An antibody Fv against a cupin type-2 domain protein: working through the replacements

The target is a cupin type-2 domain-containing protein from an Acidobacteriota bacterium; cupins are a large family built on a small beta-barrel fold. The binder is an antibody Fv, with a heavy chain (HC) and a light chain (LC). Residues are numbered sequentially along each chain as shown, not by an antibody scheme.

Target sequence: MDDWEVTVSYVDYPPGRVGTAHHHPGFVLAYVLEGSVVTKISGQGEEKTYATGQMFYEQPGATHEVSRNASQTQPARLLAMIFAKKGLPLTTQGPARGGV

Starting design: VH: EVQLVQSGAEVKKPGESLKISCKGSGYTFTDYFIGWVRQMPGKGLEWMGFILPGPSFTNYAPSFQGQVTISADKSISTAYLQWSSLKASDTAMYYCARLDVNGGPNGLDSWGQGTLVTVSS VL: DIQMTQSPSSLSASVGDRVTITCRASQSISSVLAWYQQKPGKAPKLLIYAASSLQSGVPSRFSGSGSGTDFTLTISSLQPEDFATYYCQQMLLFLITFGQGTKVEIK

Structure prediction before any mutation:
């Protein structure tokens, strides 16, 4: 895993949470640990809903265009693994609650 | 239709090198993980590691780190598994498999047909 | 590493039997677990993903349950084509591991 750093974190989505668009210079692998999220990643087609036990991939440079809790009543939680080349930022836009 | 087509069976001697291939079609090769799975005769499935061809990111299971090389050529949608010096204990069936993380089932949803590698004196 | 332990390692059963195979993780994997079927001489086939979701084309007699550390694959009424070896697999944190397998044989 030459020159890659990985940051592992929880991303919490309160019920009804809607995030803002952002992108990563590296890539992301995320696992839905609780609830369900709706996401749209540039270059990967339309919005998709991911349920508990599923994962999604954000390719290098992709924009996380949609990031929201699929539920108005239940919380959701992701385990996000954010990969970046050493010395580069993990996220290049302001924080998006519910985004990765 | 998603397909993974592996190179043909190999009969080798200890100490020889080998590179086997797994060609993907019917999907965007750079967006999916390709993993390699060993199955020794009469034994279970063993995860060897994977490549994510887009960023050229590789990860190996601990027992295979330093024992094999996983690589890919994005221009021909092909992943590789390579030994620099085969041992008799490398005799096994080797599968490649794709991990679907693009809104379909999250699992190894497509498998190659397998490549039988026989290493004997 | 997360170890996956299947039980039993083999079993004998008759057509029509209810079969239950368990898989235990050495630490919590939430529901990030898959089940595979492998027949002799063939590549494995995905049956269940996300612990309980049925893969397209898989008969409804197959079901999966569990979360955390304890998972179960159930075949509600065993058919002749179900005699095979079954594997669980976790894929949390890139550290993909398989269980050792459960061979289901005809009695």
């Amino acid at each position: 895993m030459d020159d890659w750093e990985v940051t592992v974190s929880y991303v919490d989505y309160p019920p009804g949470r809607v995030g803002t668009a952002h992108h990563h210079p590296g890539f992301v692998l995320a696992y839905v640990l609780e609830g369900s999220v709706v996401t749209k990643i540039s270059g990967q087609g339309e919005e998709k809903t991911y349920a508990t036990g599923q994962m999604f991939y954000e390719q290098p440079g992709a924009t996380h265009e949609v990031s929201r809790n699929a539920s108005q009543t239940q919380p959701a939680r992701l385990l996000a693994m954010i990969f970046a080349k050493k010395g580069l930022p993990l996220t290049t836009q302001g924080p998006a609650r519910g985004g990765v | 239709e998603v397909q993974l087509v592996q190179s043909g069976a190999e009969v080798k001697k200890p100490g020889e090198s080998l590179k086997i291939s797994c060609k993907g079609s019917g999907y965007t090769f750079t967006d999916y993980f390709i993993g390699w799975v060993r199955q020794m005769p009469g034994k279970g499935l063993e995860w060897m590691g994977f490549i994510l061809p887009g960023p050229s990111f590789t990860n190996y299971a601990p027992s295979f780190q330093g024992q094999v090389t996983i690589s890919a050529d994005k221009s021909i949608s092909t992943a590789y598994l390579q030994w620099s010096s085969l041992k008799a204990s490398d005799t096994a069936m080797y599968y490649c498999a794709r991990l679907d993380v693009n809104g379909g089932p999250n699992g190894l949803d497509s498998w190659g047909q397998g490549t039988l590698v026989t290493v004997s004196s | 590493d997360i170890q996956m332990t299947q039980s039993p390692s083999s079993l004998s059963a008759s057509v029509g039997d209810r079969v239950t195979i368990t898989c235990r993780a050495s630490q919590s994997i939430s529901s990030v677990l898959a089940w595979y079927q492998q027949k002799p001489g063939k590549a494995p086939k995905l049956l269940i993903y996300a612990a309980s979701s049925l893969q397209s084309g898989v008969p409804s007699r197959f079901s999966g349950s569990g979360s955390g550390t304890d998972f179960t694959l159930t075949i509600s009424s065993l058919q002749p084509e179900d005699f095979a070896t079954y594997y669980c697999q976790q894929m949390l944190l890139f550290l993909i591991t398989f269980g050792q397998g459960t061979k289901v044989e005809i009695k």

All structures here are computed, and every effect on binding is likewise a computational judgement, drawn from how a structure prediction model rated the interface; nothing is measured.

In the starting model, both chains sit over the target's strands. HC Phe33, Leu52, Pro55 and Phe57 cover a greasy, aromatic stretch including target Trp4, Phe27, Leu29 and Tyr57. HC Leu99, Val101 and Asn106 lie near target Met55. On the other side, LC residues 91 to 94 run along target Tyr31, with side chains reaching target Leu79, Met81 and Phe83. Each round tests replacements on the current lead, which changes only when a variant ranks better.

Round 1. The replacements are HC G103V and LC L93P. HC Gly103 only grazes target Lys48 and Tyr50. LC Leu93 makes a backbone hydrogen bond to target Tyr31 and rests on target Leu79 and Met81. Would you keep the G103V and L93P variant or drop it?

Prediction: Drop it; modelled binding suffers badly, and the starting design remains the current lead. The model finds no placement it trusts, so new contacts can't be read. Proline is rigid, and it may suit poorly a position that bonds through its backbone, but the HC change could share the blame.

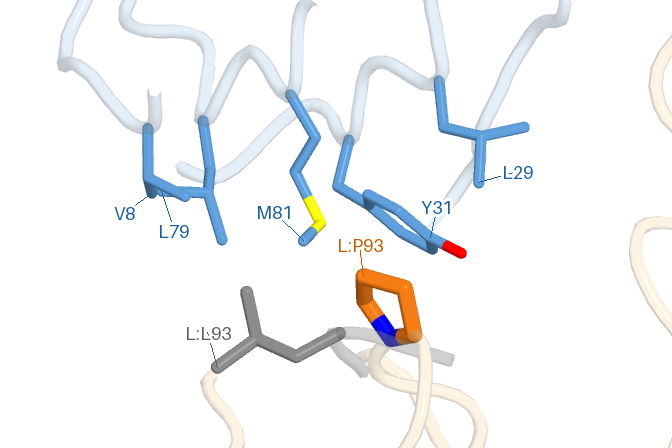
Close-up of LC L93P, with the old side chain gray, the new one orange and target residues, including Tyr31, Leu79 and Met81, blue. These views use one predicted model apiece and draw its polar contacts as dashes; the discussion ignores those that don't recur across predictions.

Round 2. The replacements are HC G103S and HC N106Q. HC Gly103 again just grazes target Lys48 and Tyr50, while HC Asn106 touches target Gln54 and Met55 and hydrogen-bonds through its side chain to the backbone of Met55. If it isn't too much trouble, could you let me know whether this pair is likely to hurt the interaction with the target?

Prediction: Yes, it likely weakens it, and the current lead stands. HC Gln106 keeps all of Asn106's contacts, and HC Ser103 still only brushes Lys48. Elsewhere, HC Phe57 loses target Met1. These contacts don't really explain the drop; glutamine's extra length may be harder to fit.

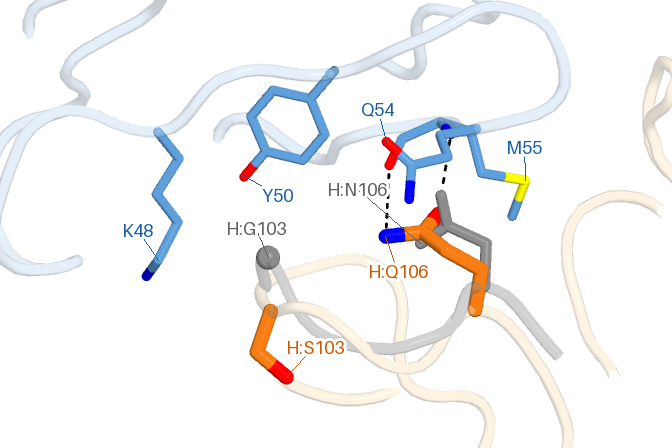
Close-up of HC N106Q and HC G103S, with target Lys48, Tyr50, Gln54 and Met55.

Round 3. The replacements are HC F57W and LC V32I. HC Phe57 lies against target Met1, Trp4, Phe27 and Phe83; LC Val32 touches target Tyr31 and Gly53. Does predicted binding survive F57W and V32I intact?

Prediction: No, it weakens, and neither replacement is carried forward. HC Trp57 holds Phe27 and Phe83 and adds Leu29, but gives up Met1 and Trp4. LC Ile32 keeps its contacts. HC Pro55 also loses target Pro60, and LC Leu93 loses its backbone bond to Tyr31. Tryptophan's bulk is a plausible cause, though the two changes aren't separated.

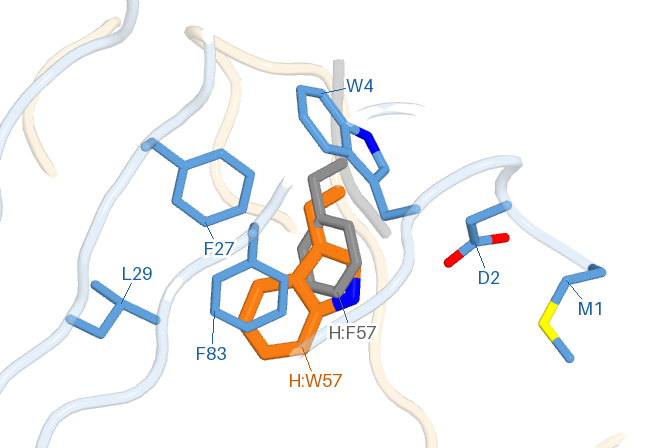
Close-up of HC F57W, with target residues including Met1, Trp4, Phe27, Leu29 and Phe83.

Round 4. The replacements are HC L52I and LC S31K. HC Leu52 sits on target Phe27 and Tyr57, and LC Ser31 on target Thr52. I'm curious, and would appreciate your insight, about whether this pair leaves the target bound more firmly than the current lead does.

Prediction: Yes, more firmly, and both replacements join the current lead. Each new residue touches exactly what the old one did. The gains lie nearby: HC Phe33 now reaches target Tyr57, and HC Val101 forms a backbone-to-backbone hydrogen bond with it. Isoleucine's different shape may let these neighbors settle, but which replacement helps is not isolated.

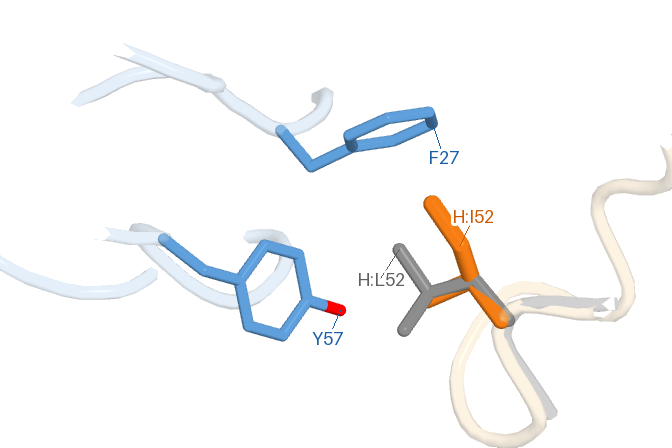
Close-up of HC L52I, with target Phe27 and Tyr57.

Round 5. The replacements are HC D31M and LC F94L. HC Asp31 hydrogen-bonds to target Gln59; LC Phe94 rests on target Leu29, Met81 and Phe83. Does this pair impair predicted binding to the target?

Prediction: No, it improves binding, and both replacements are carried forward. HC Met31 trades the hydrogen bond for contact with target Gln44 and Gln59. LC Leu94 keeps Met81 and Phe83 but lets go of Leu29. One possible reason is that an uncharged side chain covers the two glutamines more broadly than aspartate does; the contacts don't settle it.

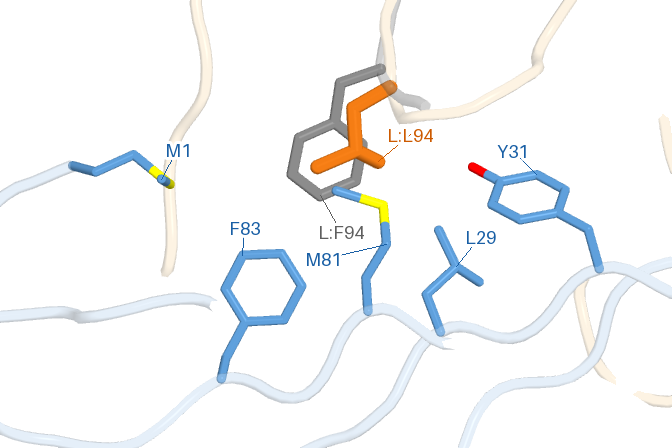
Close-up of LC F94L, with target residues including Leu29, Tyr31, Met81 and Phe83.

Round 6. The replacements are HC F33W, HC P55Y, HC G103L and LC L92D. HC Phe33 touches target Leu29 and Tyr57; HC Pro55 touches Trp4, Phe27 and Pro60; HC Gly103 skims Lys48 and Tyr50; LC Leu92 rests on Tyr31. True or false: this set would cost the binder some of its predicted binding to the target.

Prediction: True, much of it is lost, and the current lead is unchanged. The model can't settle on a placement, so there are no new contacts to compare. Three larger side chains and a new negative charge arrive together; crowding is a fair guess, but no single change can be blamed.

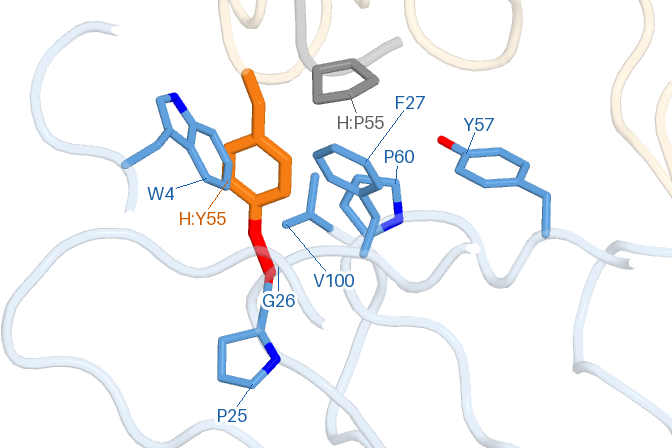
Close-up of HC P55Y, with target residues including Trp4, Phe27, Tyr57 and Pro60.

Round 7. The replacements are LC A50F, L92F, L93M and L94W. LC Ala50 touches target Gly53, Leu92 touches Tyr31, Leu93 covers Leu79 and Met81 and bonds to Tyr31 through its backbone, and Leu94 covers Met81 and Phe83. Would you keep this variant or drop it?

Prediction: Drop it; computed binding suffers, and all four positions revert. LC Phe50 adds Gln54 and LC Trp94 gains Leu29 and Met55, yet LC Met93 loses both the backbone bond and Met81. On the heavy chain, Met31 loses Gln59, Leu99 loses Met55 and Val101 loses its bond to Tyr57. The added bulk may push neighbors out of place.

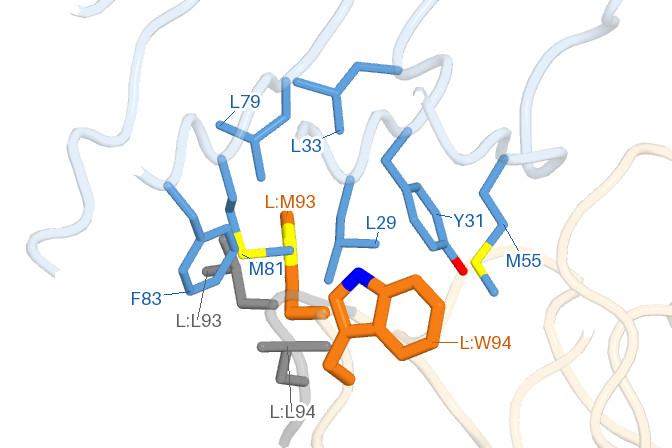
Close-up of LC L94W and LC L93M, with target residues including Leu29, Tyr31, Met55, Leu79 and Met81.

Round 8. The replacements are HC M31V, HC N106T, LC S30N and LC M91L. HC Met31 touches target Gln44 and Gln59. HC Asn106 touches Gln54 and Met55, and its side chain bonds to the Met55 backbone. LC Ser30 does the same to the Leu33 backbone, and LC Met91 touches Met55 and bonds to Tyr31 through its own backbone. If it isn't too much trouble, could you let me know whether this set is likely to hurt the interaction with the target?

Prediction: No, it should actually help, and all four replacements enter the current lead. Every one of those contacts survives except LC 91's with Met55. HC Gly104 gains a backbone hydrogen bond to Gln54, LC Tyr49 now touches Gln54, and LC Leu93 touches Tyr31. HC Leu99 loses Met55 and LC Leu94 loses Phe83. Compact side chains that keep the polar bonds may fit better, but credit stays with the group.

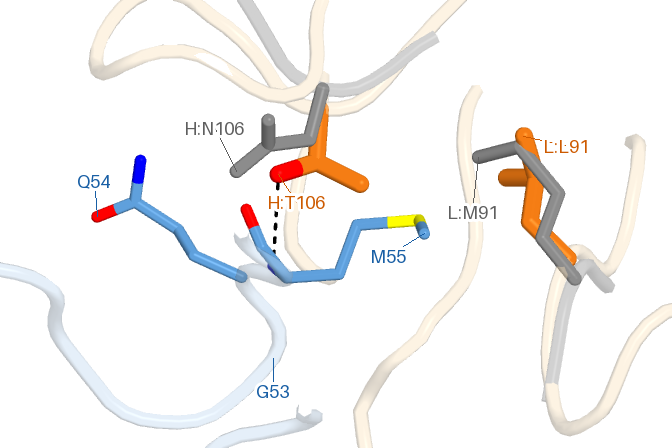
Close-up of HC N106T and LC M91L, with target Gly53, Gln54 and Met55.

Round 9. The replacements are HC F57V, LC N30Y, LC L92Y and LC L94F. HC Phe57 covers target Trp4, Phe27 and Phe83; LC Asn30 touches Leu33 and bonds to its backbone; LC Leu92 rests on Tyr31; LC Leu94 rests on Leu29 and Met81. Does predicted binding survive these four intact?

Prediction: No, it weakens, and the current lead stays put. HC Val57 gains Met1 but misses Phe83, LC Tyr30 loses the hydrogen bond, and LC Tyr92 swaps Tyr31 for Leu79. LC Phe94 touches the same residues as leucine. HC Pro55 also loses Trp4. Valine is smaller and not aromatic, which may leave the aromatic patch less covered.

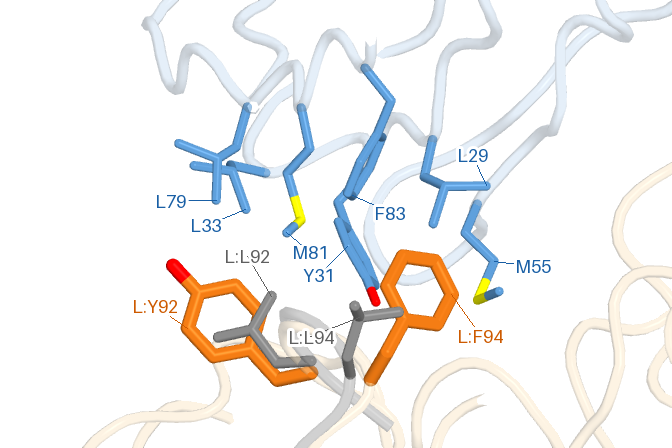
Close-up of LC L94F and LC L92Y, with target residues including Leu29, Tyr31, Leu79 and Met81.

Round 10. The replacements are HC N59D and LC Y49N. HC Asn59 has no steady contact with the target, while LC Tyr49 lies on target Gln54. I'm curious, and would appreciate your insight, about whether this pair leaves the target bound more firmly than the current lead does.

Prediction: No, far less firmly, so neither is kept. HC Asp59 still touches nothing, and LC Asn49 no longer reaches Gln54. HC Val101 loses Met55 and its bond to Tyr57, and HC Asn102 exchanges a backbone bond to Lys48 for a side-chain bond to the Tyr57 backbone. Asparagine is smaller than tyrosine, which plausibly explains the lost contact, if not the whole fall.

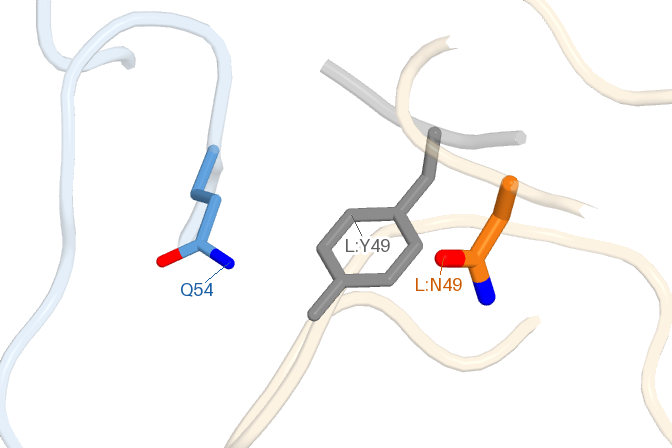
Close-up of LC Y49N, with target Gln54.

Round 11. The replacements are LC L92R and LC L93G. LC Leu92 rests on target Tyr31; LC Leu93 touches Tyr31, Leu79 and Met81 and makes a backbone bond to Tyr31. Does this pair impair predicted binding to the target?

Prediction: Yes, binding is badly impaired, and the current lead holds. LC Arg92 scarcely meets Tyr31. LC Gly93 keeps the backbone bond but has no side chain to cover Leu79 and Met81. The whole binder shifts, and HC Phe33 loses Leu29 while HC Val101 loses Tyr57. Losing greasy cover at 93 is a likely contributor, with arginine's charge another.

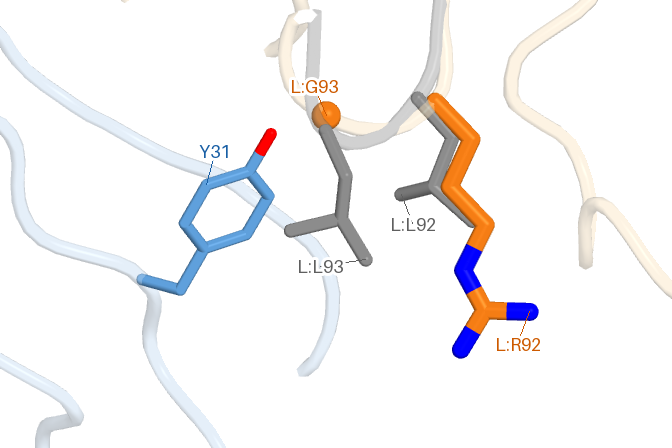
Close-up of LC L93G and LC L92R, with the old binder laid onto the new pose and target Tyr31 drawn.

Round 12. The replacements are HC T28S and HC S56G. Neither HC Thr28 nor HC Ser56 has a steady contact with the target. True or false: this pair would cost the binder some of its predicted binding to the target.

Prediction: False; binding is retained at about the same level. With no gain to justify a change, the current lead is kept as it was. The new residues also touch nothing, and the only difference is that LC Leu94 picks up target Phe83. Small changes away from the contact surface would be expected to matter little.

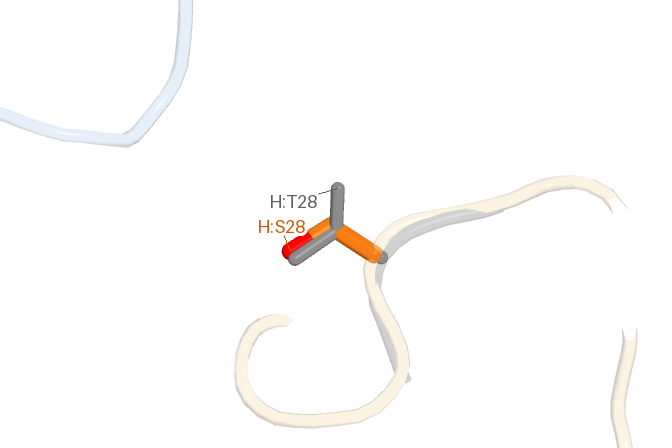
Close-up of HC T28S, with no target residue close enough to be drawn.

Round 13. The replacements are HC I52L and HC T106Q. HC Ile52 sits on target Phe27 and Tyr57. HC Thr106 touches Gln54 and Met55, and its side chain bonds to the Met55 backbone. Would you keep this variant or drop it?

Prediction: Drop it; modelled binding suffers heavily, and the current lead remains. HC Leu52 meets the same two residues, but HC Gln106 loses its hydrogen bond. HC Phe33 loses Tyr57, HC Val31 trades Gln44 for Tyr57, and LC Leu93 loses Tyr31. The missing polar bond may matter, though the leucine is not cleared.

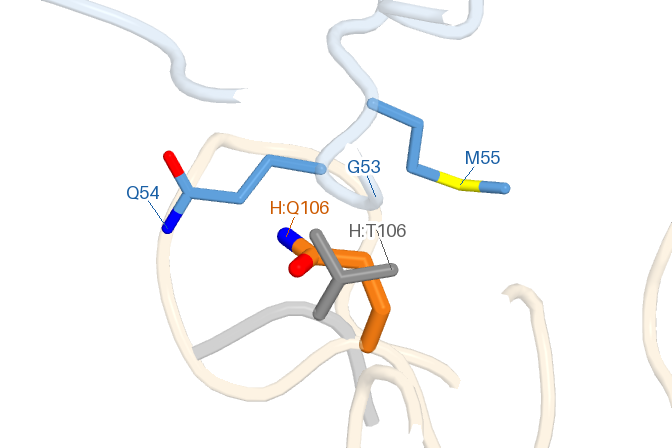
Close-up of HC T106Q, with target Gly53, Gln54 and Met55.

Round 14. The replacements are HC F33S and HC N102R. HC Phe33 covers target Leu29 and Tyr57; HC Asn102 hydrogen-bonds to Gln44 and, through its backbone, to Lys48. If it isn't too much trouble, could you let me know whether this pair is likely to hurt the interaction with the target?

Prediction: Yes, it likely hurts it severely, so both are discarded. HC Ser33 reaches nothing. HC Arg102 touches Gln44 and bonds to its backbone, but loses the bond to Lys48 and brings a positive charge close to that positive lysine. Lost aromatic cover and like charges both look unfavorable; their shares are unknown.

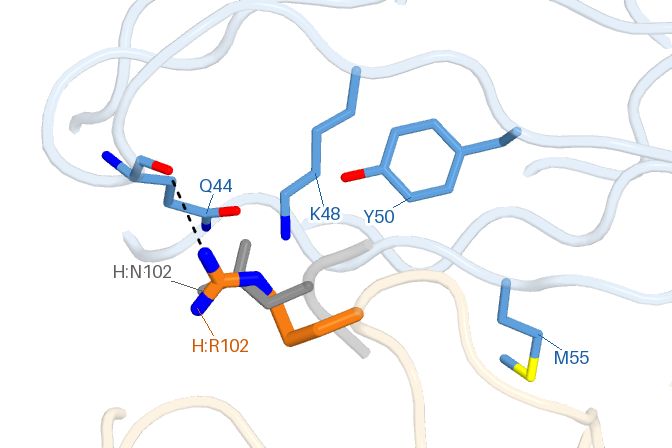
Close-up of HC N102R, with target Gln44, Lys48, Tyr50 and Met55.

Round 15. The replacements are HC V31A, HC G104S, LC Y49K and LC L93Y. HC Val31 touches target Gln44 and Gln59, HC Gly104 makes a backbone bond to Gln54, LC Tyr49 lies on Gln54, and LC Leu93 covers Tyr31, Leu79 and Met81 with a backbone bond to Tyr31. Does predicted binding survive these four intact?

Prediction: No, it weakens greatly, and none is adopted. HC Ala31 merely grazes Tyr57, HC Ser104 and LC Lys49 touch nothing steadily, and LC Tyr93 loses Met81 and the backbone bond. HC Val101 and HC Gly103 also lose backbone bonds, to Tyr57 and Tyr50. Alanine is probably too small to cover the glutamines, but that is one loss among several.

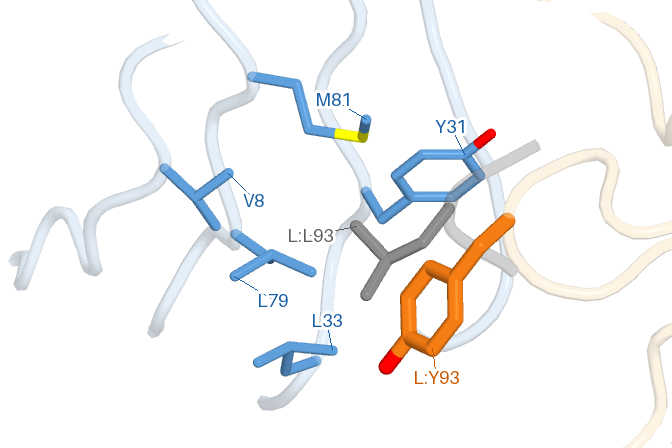
Close-up of LC L93Y, with target residues including Tyr31, Leu33, Leu79 and Met81.

Round 16. The replacements are HC P55R, HC N102T, LC L91A and LC L93E. HC Pro55 rests on target Trp4, Phe27 and Pro60; HC Asn102 bonds to Gln44 and Lys48; LC Leu91 makes a backbone bond to Tyr31; LC Leu93 does too, while covering Tyr31, Leu79 and Met81. I'm curious, and would appreciate your insight, about whether this set leaves the target bound more firmly than the current lead does.

Prediction: No, much less firmly, and the current lead survives. The model has no reliable placement to offer, so the new contacts are unknown. Charged arginine and glutamate replace greasy residues facing greasy neighbors, a likely penalty, but the four are not told apart.

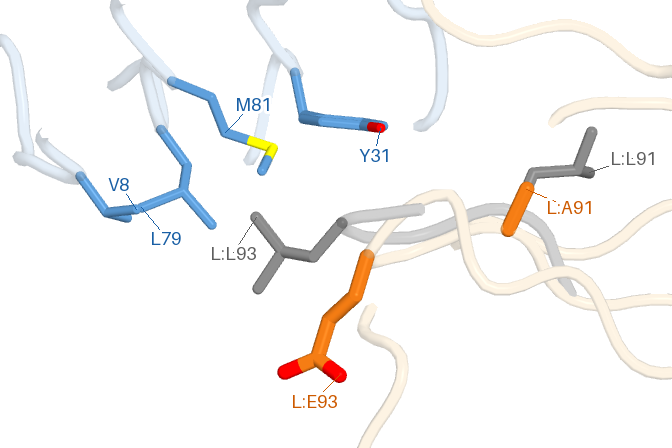
Close-up of LC L93E and LC L91A, with the variant laid onto the earlier design's pose and target residues including Tyr31, Leu79 and Met81.

Round 17. The replacements are HC V31D and HC T106N, which restore the starting residues at both positions. HC Val31 touches target Gln44 and Gln59; HC Thr106 touches Gln54 and Met55 and bonds to the Met55 backbone. Does this pair impair predicted binding to the target?

Prediction: Yes, binding is impaired, and valine and threonine stay. HC Asp31 bonds to Gln59 but leaves Gln44, while HC Asn106 keeps every contact threonine had. LC Tyr49 loses Gln54 and LC Leu93 loses Tyr31. Aspartate's narrower reach is a reasonable suspect, not a proven one.

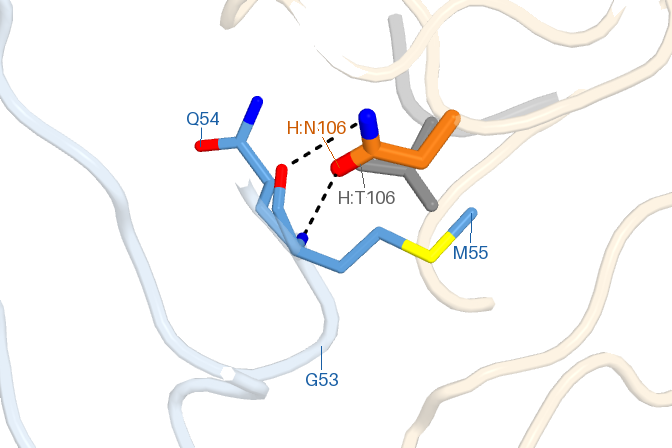
Close-up of HC T106N, with target Gly53, Gln54 and Met55.

The overall best is therefore the lead formed in round 8. It carries HC D31V, L52I and N106T with LC S30N, S31K, M91L and F94L, and is predicted to bind far better than the starting design.

Final design: VH: EVQLVQSGAEVKKPGESLKISCKGSGYTFTVYFIGWVRQMPGKGLEWMGFIIPGPSFTNYAPSFQGQVTISADKSISTAYLQWSSLKASDTAMYYCARLDVNGGPTGLDSWGQGTLVTVSS VL: DIQMTQSPSSLSASVGDRVTITCRASQSINKVLAWYQQKPGKAPKLLIYAASSLQSGVPSRFSGSGSGTDFTLTISSLQPEDFATYYCQQLLLLLITFGQGTKVEIK

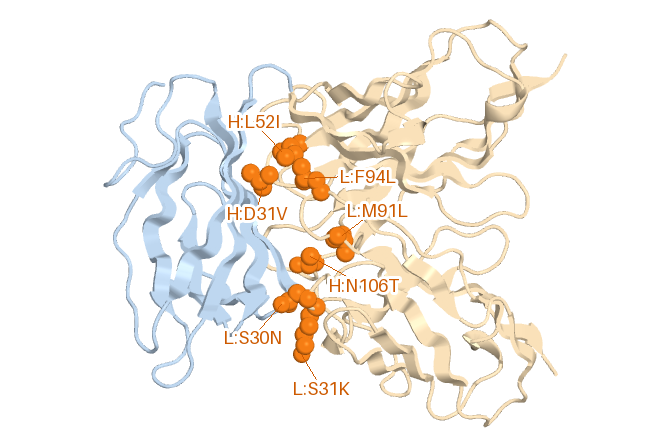
The whole final complex, target pale blue and binder pale orange, with the side chains that differ from the start as orange spheres.

What does this target want from a binder? The predictions favor greasy cover over its strands. On the heavy chain, that means an aromatic at 33 (phenylalanine outranks variants with tryptophan or serine), isoleucine at 52, proline at 55 and phenylalanine at 57, facing target Trp4, Phe27, Leu29 and Tyr57. On the light chain, leucine at 92 and 93 serves target Tyr31, Leu79 and Met81; every variant that changes either ranks lower, whether the newcomer is charged, aromatic or merely different in shape. Leucine at 94 also sits in the best design, in place of phenylalanine.

Polar contacts matter at the edges. The predictions favor threonine at HC 106 and asparagine at LC 30, each bonding to the target's backbone, and asparagine at HC 102 near target Lys48, where added positive charge looks unwise. Valine at HC 31 suits the two glutamines better than aspartate or alanine appears to. Glycines at HC 103 and 104 and tyrosine at LC 49 are best left alone, since every variant that changes them falls.

Most of these lessons come from replacements made together, so they describe what travels with better or worse predictions, not proven single causes. What to avoid is clearer in outline: charge in the greasy center, and bulk where the fit is already close.